Client: The target is an O-methyltransferase from Streptosporangiales.

Target sequence: MEVGSGCGVSGVYLMRGMPKDAVLTSVDIEPEHQRLAKQAYREAGLSGFRTRMIIGPALEVLPRLTDGAYDMVFCDAAKREYPEYLVDALRLLRPGGVVAFDNALWHDRVADPDRRDPDTEAIREVHRMIREDDRLVPLLIPVGDGLLCAVRRD

Starting minibinder: MTKKERAKAKFDRALKIFKKLGFKSSEKIEERVFKVFLEGFKNFGDTIEGEIYILNKVIKLLQ

Consultant: All structures and outcomes discussed here come from computed predictions rather than measurements.

Client: True or false: Phe11Tyr with Val33Ala makes this a weaker binder.

Consultant: False; predicted binding barely shifts. Tyr11 rests on the target's Pro142 as phenylalanine does, and the smaller Ala33 still reaches the target's Leu139. Keeping both contacts may explain why the extra hydroxyl and lost bulk matter so little. The starting design remains the current lead.

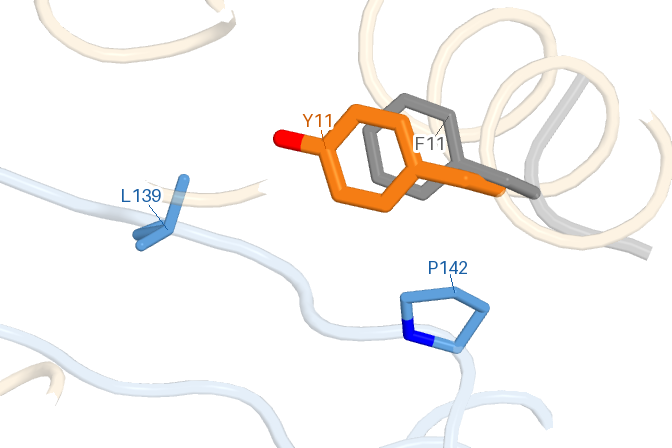
Phe11Tyr, with the old side chain gray, the new one orange, and target residues Leu139 and Pro142 blue. These views use one predicted model apiece and draw its polar contacts as dashes; some don't hold up in repeat predictions, and the text doesn't count them.

Client: How does Ile48Leu with Ile52Val compare with the current lead?

Consultant: It probably matches it, so the lead stays. On the binder's third helix, Leu48 keeps isoleucine's contacts with target Val9, Ser10 and Tyr13. The shorter Val52 loses target Ser10 but holds Tyr13 and Leu14. This target helix seems to tolerate modest changes in hydrophobic shape.

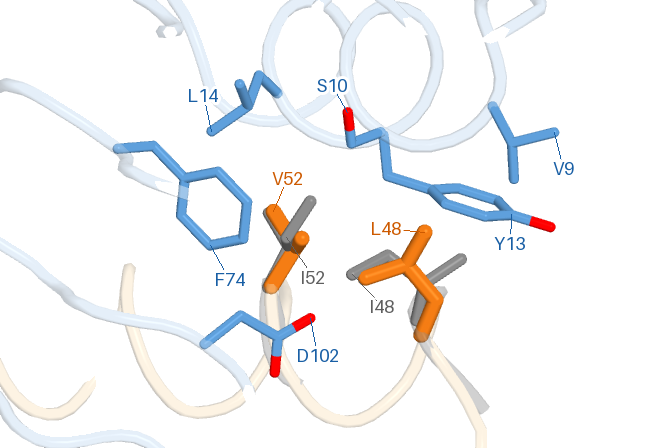
Ile48Leu and Ile52Val beside target Val9, Ser10, Tyr13 and Leu14.

Client: Is combining Phe18Val, Glu51Thr, Leu55Met and Ile59Lys bad news for binding?

Consultant: Yes, the prediction is worse, and the set is dropped. In the lead, Phe18 touches target Leu139 and Leu140, Glu51 touches target Val143, and Leu55 and Ile59 cover target strand residues including Met72 and Val98. Shrinking a ring or bringing charge to this nonpolar surface could hurt, but the variant has no reliable pose, and no mutation can be singled out.

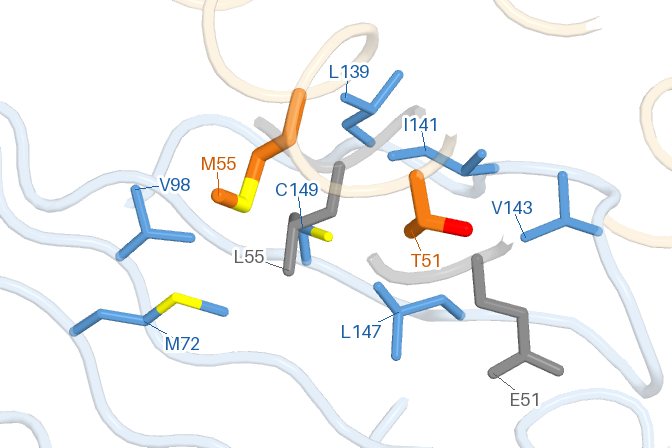
Leu55Met and Glu51Thr with target Met72, Val98, Val143 and Leu147.

Client: After Ile17Leu and Phe37Leu, does the binder attach better?

Consultant: No, it is predicted to attach less well, so neither stays. Ile17, on the binder's first helix, fits against target Leu105, Asp108 and Ala111; Phe37, on the second, covers target Pro142 and Val143. Leucine may fit one site less snugly, though the new arrangement is too uncertain to tell.

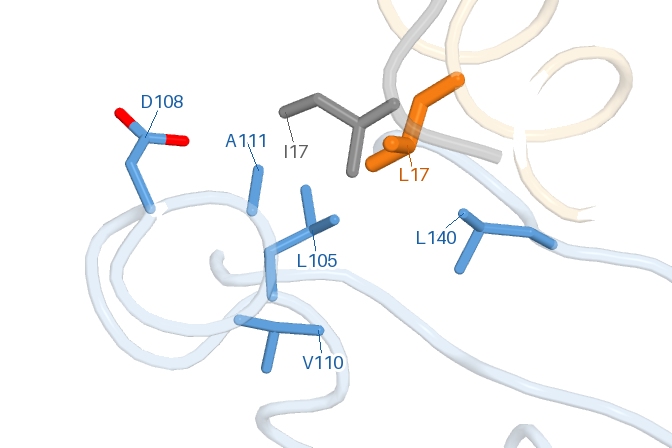
Ile17Leu near target Leu105, Asp108 and Ala111.

Client: Gain, loss or no change from Leu21Phe with Val33Ile?

Consultant: No change in predicted binding, or in the lead. Phe21 keeps leucine's contact with target His127 and its backbone hydrogen bond to Arg131, and adds target Val110 and Arg124. However, Ile33 only grazes target Leu139, where valine sits closely, and binder Phe37 loses target Pro142. The gains and losses may cancel.

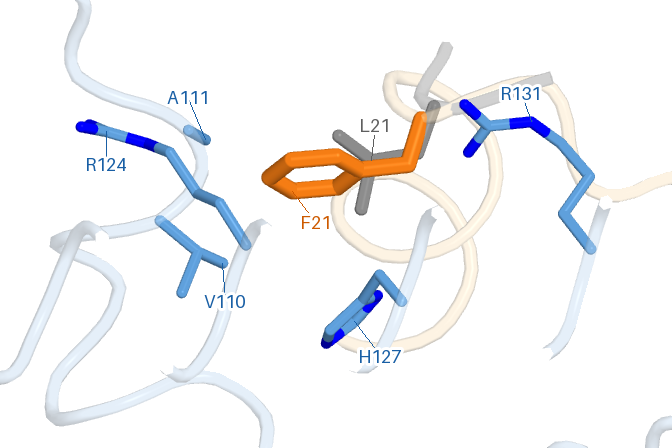
Leu21Phe among target Val110, Arg124, His127 and Arg131.

Client: True or false: Ile59Pro weakens binding.

Consultant: False; binding is predicted to strengthen, and this becomes the current lead. Near the end of the third helix, Pro59 touches target Val98 just as isoleucine does. Binder Ile52 and Leu55 now reach target Phe74, while a few other contacts disappear. Proline usually disturbs helices, so a local adjustment may seat this one differently against the target's strands.

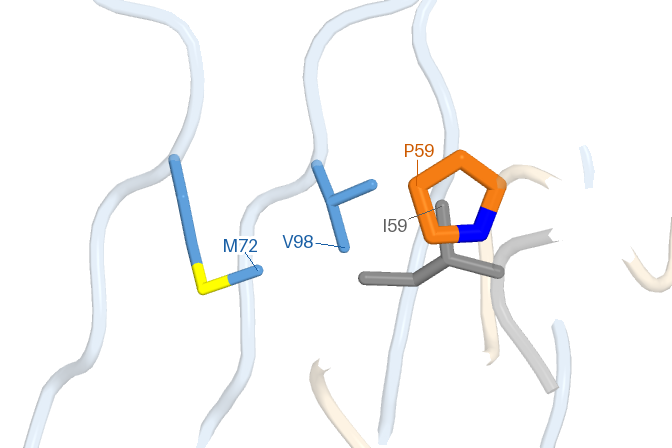
Ile59Pro beside target Met72 and Val98.

Client: Evaluate Leu55Phe against the current lead.

Consultant: It probably performs about the same and is not kept. Leucine contacts target Met72, Phe74 and Ala100; phenylalanine retains these and adds Leu14 and Val98. This hydrophobic patch apparently has room for a ring without rewarding it.

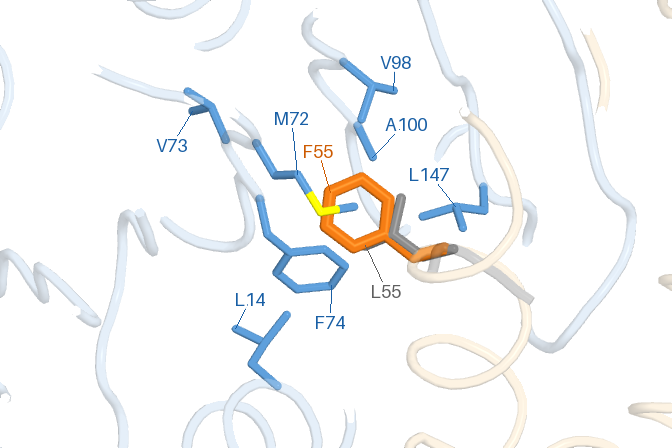
Leu55Phe among target Leu14, Met72, Phe74, Val98 and Ala100.

Client: Is Glu51Asp with Leu62Ile bad news?

Consultant: Yes, expected binding falls, and the lead stands. Glu51 touches target Val143 close to the similarly charged Asp102, while Leu62, at the binder's tip, meets target Val137, Leu139 and Val151. Aspartate keeps the negative charge with less reach, and isoleucine moves a branch toward the backbone. Either might spoil the fit, but there is no dependable pose to consult.

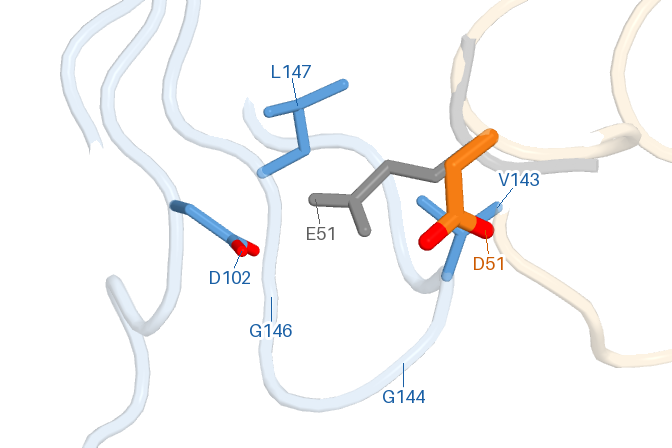
Glu51Asp near target Asp102 and Val143.

Client: Does the binder attach better after Glu51Lys and Val58Ala?

Consultant: Yes, it is predicted to, and both mutations join the lead. Lys51 forms a salt bridge with target Asp102, keeps Val143 and reaches Leu147. Ala58 retains target Val98 but gives up valine's contacts with Leu139 and Cys149. Turning repulsion into attraction is a plausible explanation, although this round does not separate the two mutations.

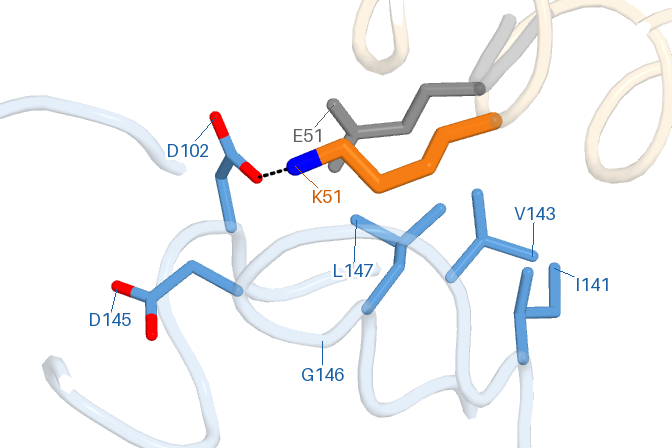
Glu51Lys with target Asp102, Val143 and Leu147.

Client: Gain, loss or no change from Arg13Gln, Phe18Tyr, Phe23Pro and Ser25Gln?

Consultant: A large predicted loss, so all are discarded. In the lead, Arg13 pairs with target Asp108, Phe18 nestles among target residues including Leu105, Leu140 and Leu148, and Phe23 lies against target His127, Ile130 and Pro138. Ser25 only skims target Leu140. Removing a charge and one ring while making another more polar could all contribute; without a trustworthy pose, their shares are unknown.

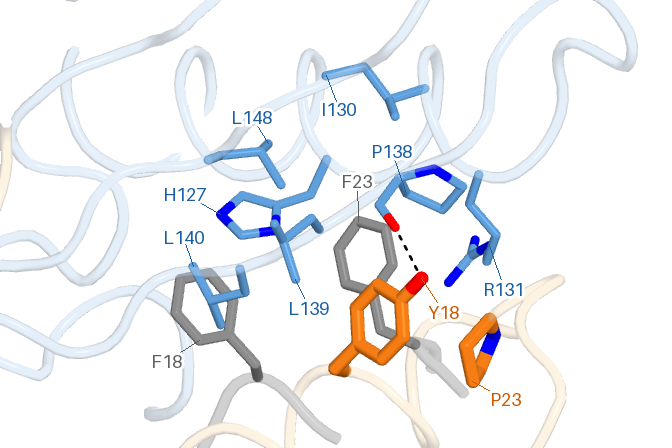
Phe18Tyr and Phe23Pro with target His127, Ile130, Pro138, Leu140 and Leu148.

Client: True or false: Leu61Ile makes a weaker binder.

Consultant: False, it makes a stronger one in the prediction and is carried forward. Either side chain, near the end of the third helix, merely brushes target Leu139, and binder Leu62 loses target Val137. The contacts do not explain the improvement.

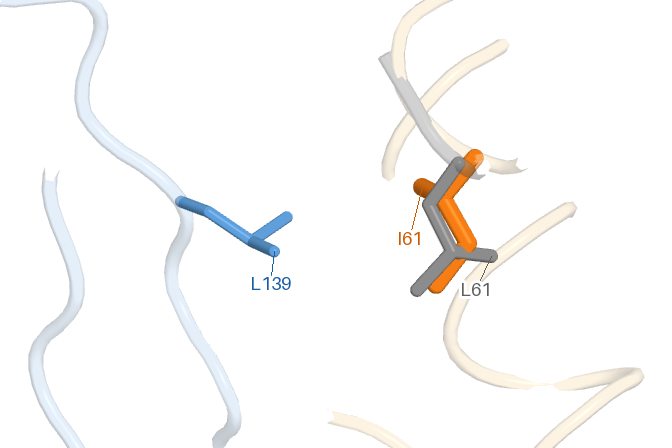
Leu61Ile beside target Leu139.

Client: How does Leu55Tyr with Asn56Tyr compare with the current lead?

Consultant: It probably underperforms by a wide margin and is rejected. Tyr55 keeps most of leucine's contacts and hydrogen bonds to the target backbone at Val73 and Val98. Tyr56 presses on target Leu14, Gly17 and Met72, which asparagine hardly reaches, and hydrogen bonds to Leu14's backbone. Meanwhile, binder Phe18 loses target Ala104 and Leu105. Accommodating two bulky, hydroxyl-bearing rings may cost more than the new bonds return.

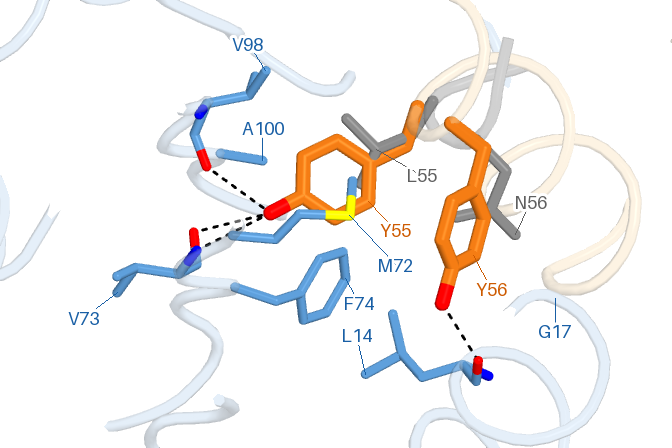
Leu55Tyr and Asn56Tyr with target Leu14, Gly17, Met72, Val73 and Val98.

Client: Is Leu55Ile bad news for binding?

Consultant: Yes, very bad news in the prediction, so the lead keeps leucine. Ile55 retains target Met72, Phe74, Ala100 and Leu147 and adds Val98. Farther away, binder Phe11 and Leu15 lose target Pro142 as other contacts form. The different branching may shift how this particular design sits, but the local contacts do not account for so large a drop.

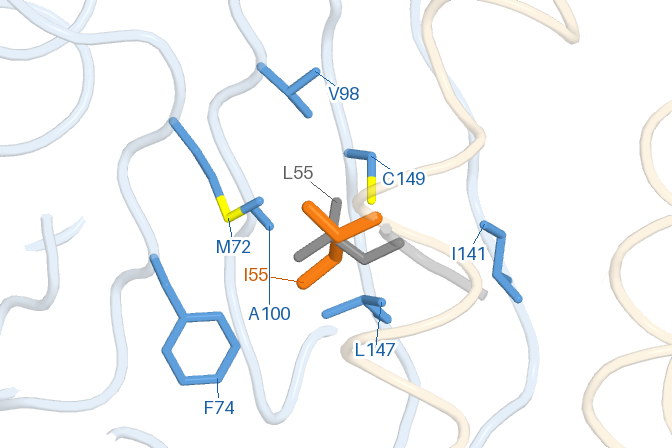
Leu55Ile among target Met72, Phe74, Val98, Ala100 and Leu147.

Client: With Ile54Leu and Leu55Ile together, does it attach better?

Consultant: No, its modelled attachment is far poorer, and the pair is set aside. Leu54 keeps target Ile141 and adds Val143, Ile55 has the same partners as leucine, and binder Ile52 loses target Phe74. Since Leu55Ile alone does similar damage, this says little against Ile54Leu.

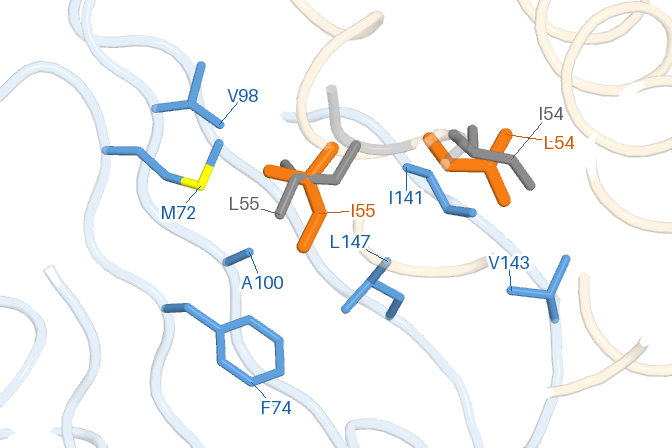
Leu55Ile and Ile54Leu with target Met72, Phe74, Ile141 and Val143.

Client: Gain, loss or no change from Phe23Asn?

Consultant: A large loss in computed binding; phenylalanine stays. From the loop after the binder's first helix, Phe23 contacts target His127, Ile130, Arg131, Pro138, Leu140 and Leu148. Small, polar asparagine makes no lasting contact. This single mutation suggests that the ring is an anchor between the target's helix and strands.

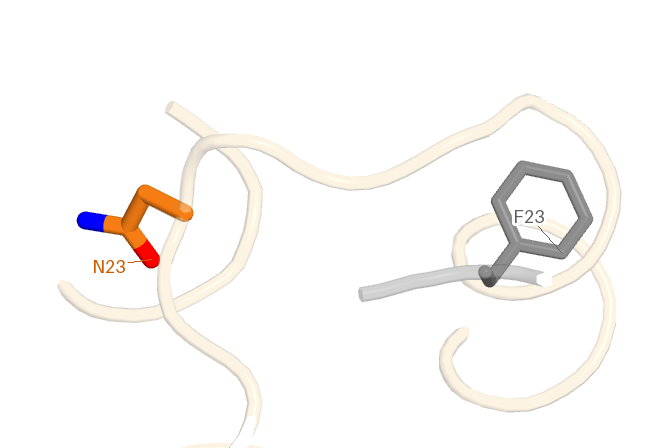
Phe23Asn, with the old binder laid onto the new pose and no target residue close enough to draw.

Client: True or false: Leu62Ala weakens binding.

Consultant: True, it is predicted to weaken, and the lead is unchanged. Ala62 still touches target Val151 and even adds Val137, but binder Leu15 and Phe18 both lose target Pro142. Other contacts appear, so the cause is unclear; the smaller tip may let this design settle differently.

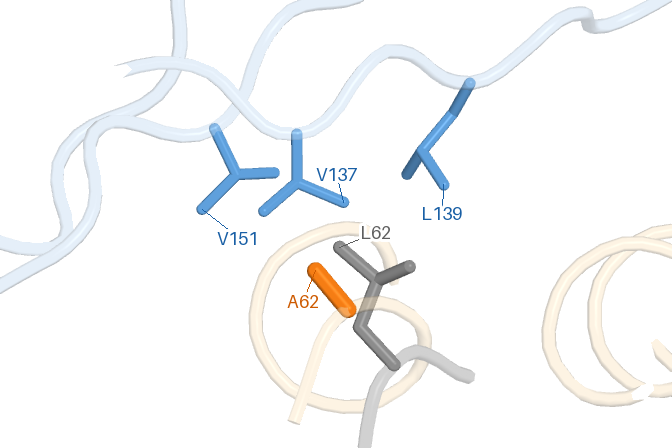
Leu62Ala near target Val137, Leu139 and Val151.

Client: Evaluate Ile48Glu against the current lead.

Consultant: It probably falls far short and is not adopted. Ile48 lies on target Phe74, whereas glutamate lies along target Val9, Ser10 and Tyr13, with its charge near Asp102. Exchanging a hydrophobic contact for repulsion plausibly hurts, at least in this sequence.

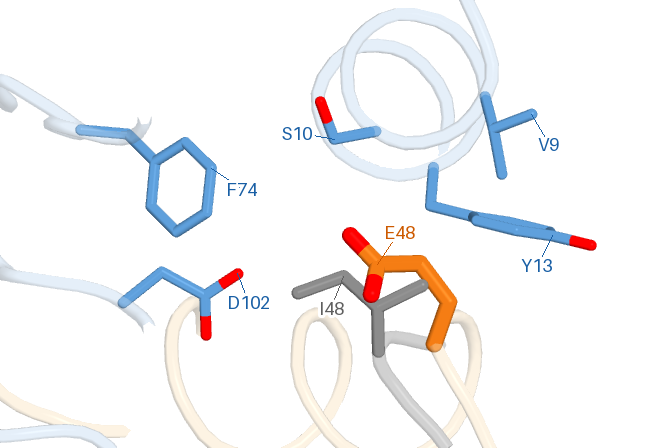
Ile48Glu with target Val9, Ser10, Tyr13, Phe74 and Asp102.

Client: Is combining Lys20Leu, Ile48Glu, Leu55Ile and Leu62Ala bad news?

Consultant: No, it is good news for predicted binding, and all four enter the lead, although three are harmful individually. Glu48 again leaves target Phe74, now lying near both Asp76 and Asp102. Ile55 again adds target Val98, and Ala62 adds target Val137. Leu20, on the first helix, only grazes target Ala111, as lysine does. Binder Lys10 gains packing and a hydrogen bond to the backbone of target Pro142, but that bond also appears with Leu62Ala alone. The contacts leave the reversal unexplained, and Lys20Leu cannot take the credit without a separate comparison.

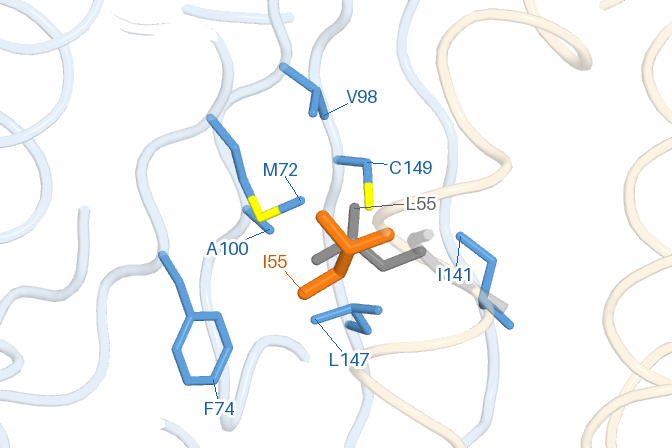
Leu55Ile surrounded by target Met72, Phe74, Val98, Ala100 and Leu147.

Client: After Arg6Ile and Ile54Leu, does the binder attach better?

Consultant: Yes, it is expected to, and both are kept. Position 6, on the first helix, has no stable target contact before or after. Leu54 holds target Ile141 and Val143 but loses Leu147, and binder Lys10 loses its hydrogen bond to target Pro142. Leucine suits that nonpolar surface, yet nothing in the contacts explains the gain or assigns it to either mutation.

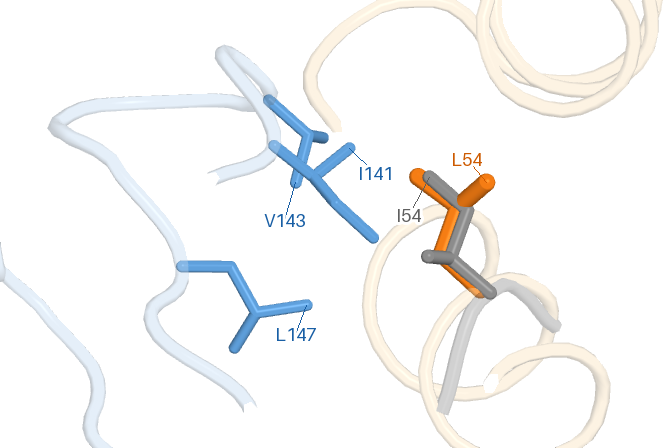
Ile54Leu beside target Ile141, Val143 and Leu147.

Client: Which design is best overall?

Consultant: The one carrying Arg6Ile, Lys20Leu, Ile48Glu, Glu51Lys, Ile54Leu, Leu55Ile, Val58Ala, Ile59Pro, Leu61Ile and Leu62Ala. It is predicted to bind far better than the start, with a confidently modelled interface.

Its sequence: MTKKEIAKAKFDRALKIFKLLGFKSSEKIEERVFKVFLEGFKNFGDTEEGKIYLINKAPKIAQ

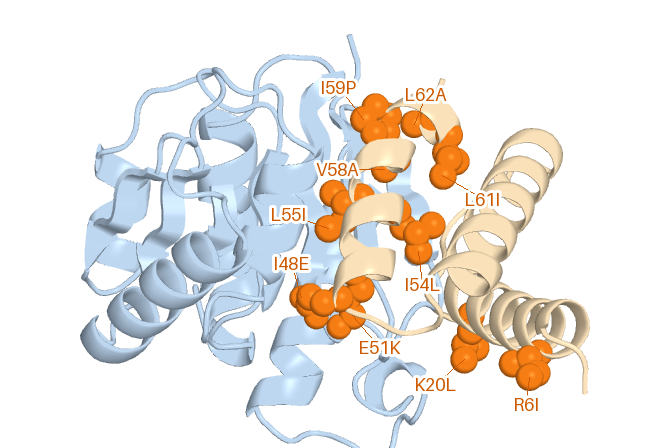
The whole final complex, with the target pale blue, the binder pale orange and side chains that differ from the start as orange spheres.

Client: What does this target want from a binder?

Consultant: The predictions favor broad hydrophobic coverage with well-placed positive charges. The clearest anchor is the binder's aromatic Phe23, against target His127, Ile130 and Pro138. Nonpolar Ile17, Phe18 and Leu21 on the binder extend that patch, and its Phe37 covers the target loop at Pro142 and Val143.

Along the third helix, they favor hydrophobic side chains at 52, 54 and 55, facing target Leu14, Met72, Phe74 and Ile141, plus proline at 59 and isoleucine at 61, each helpful alone. Binder Arg13 and Lys51 pair with target Asp108 and Asp102, respectively, though neither contribution is isolated.

They argue against a small polar residue at binder position 23, paired tyrosines at 55 and 56, and leucines at both 17 and 37. Phenylalanine at 21 or 55 adds contacts without evident benefit. Glu48, Ile55 and Ala62 are best avoided as single mutations: the predictions favor them only together, in designs that also carry Leu20.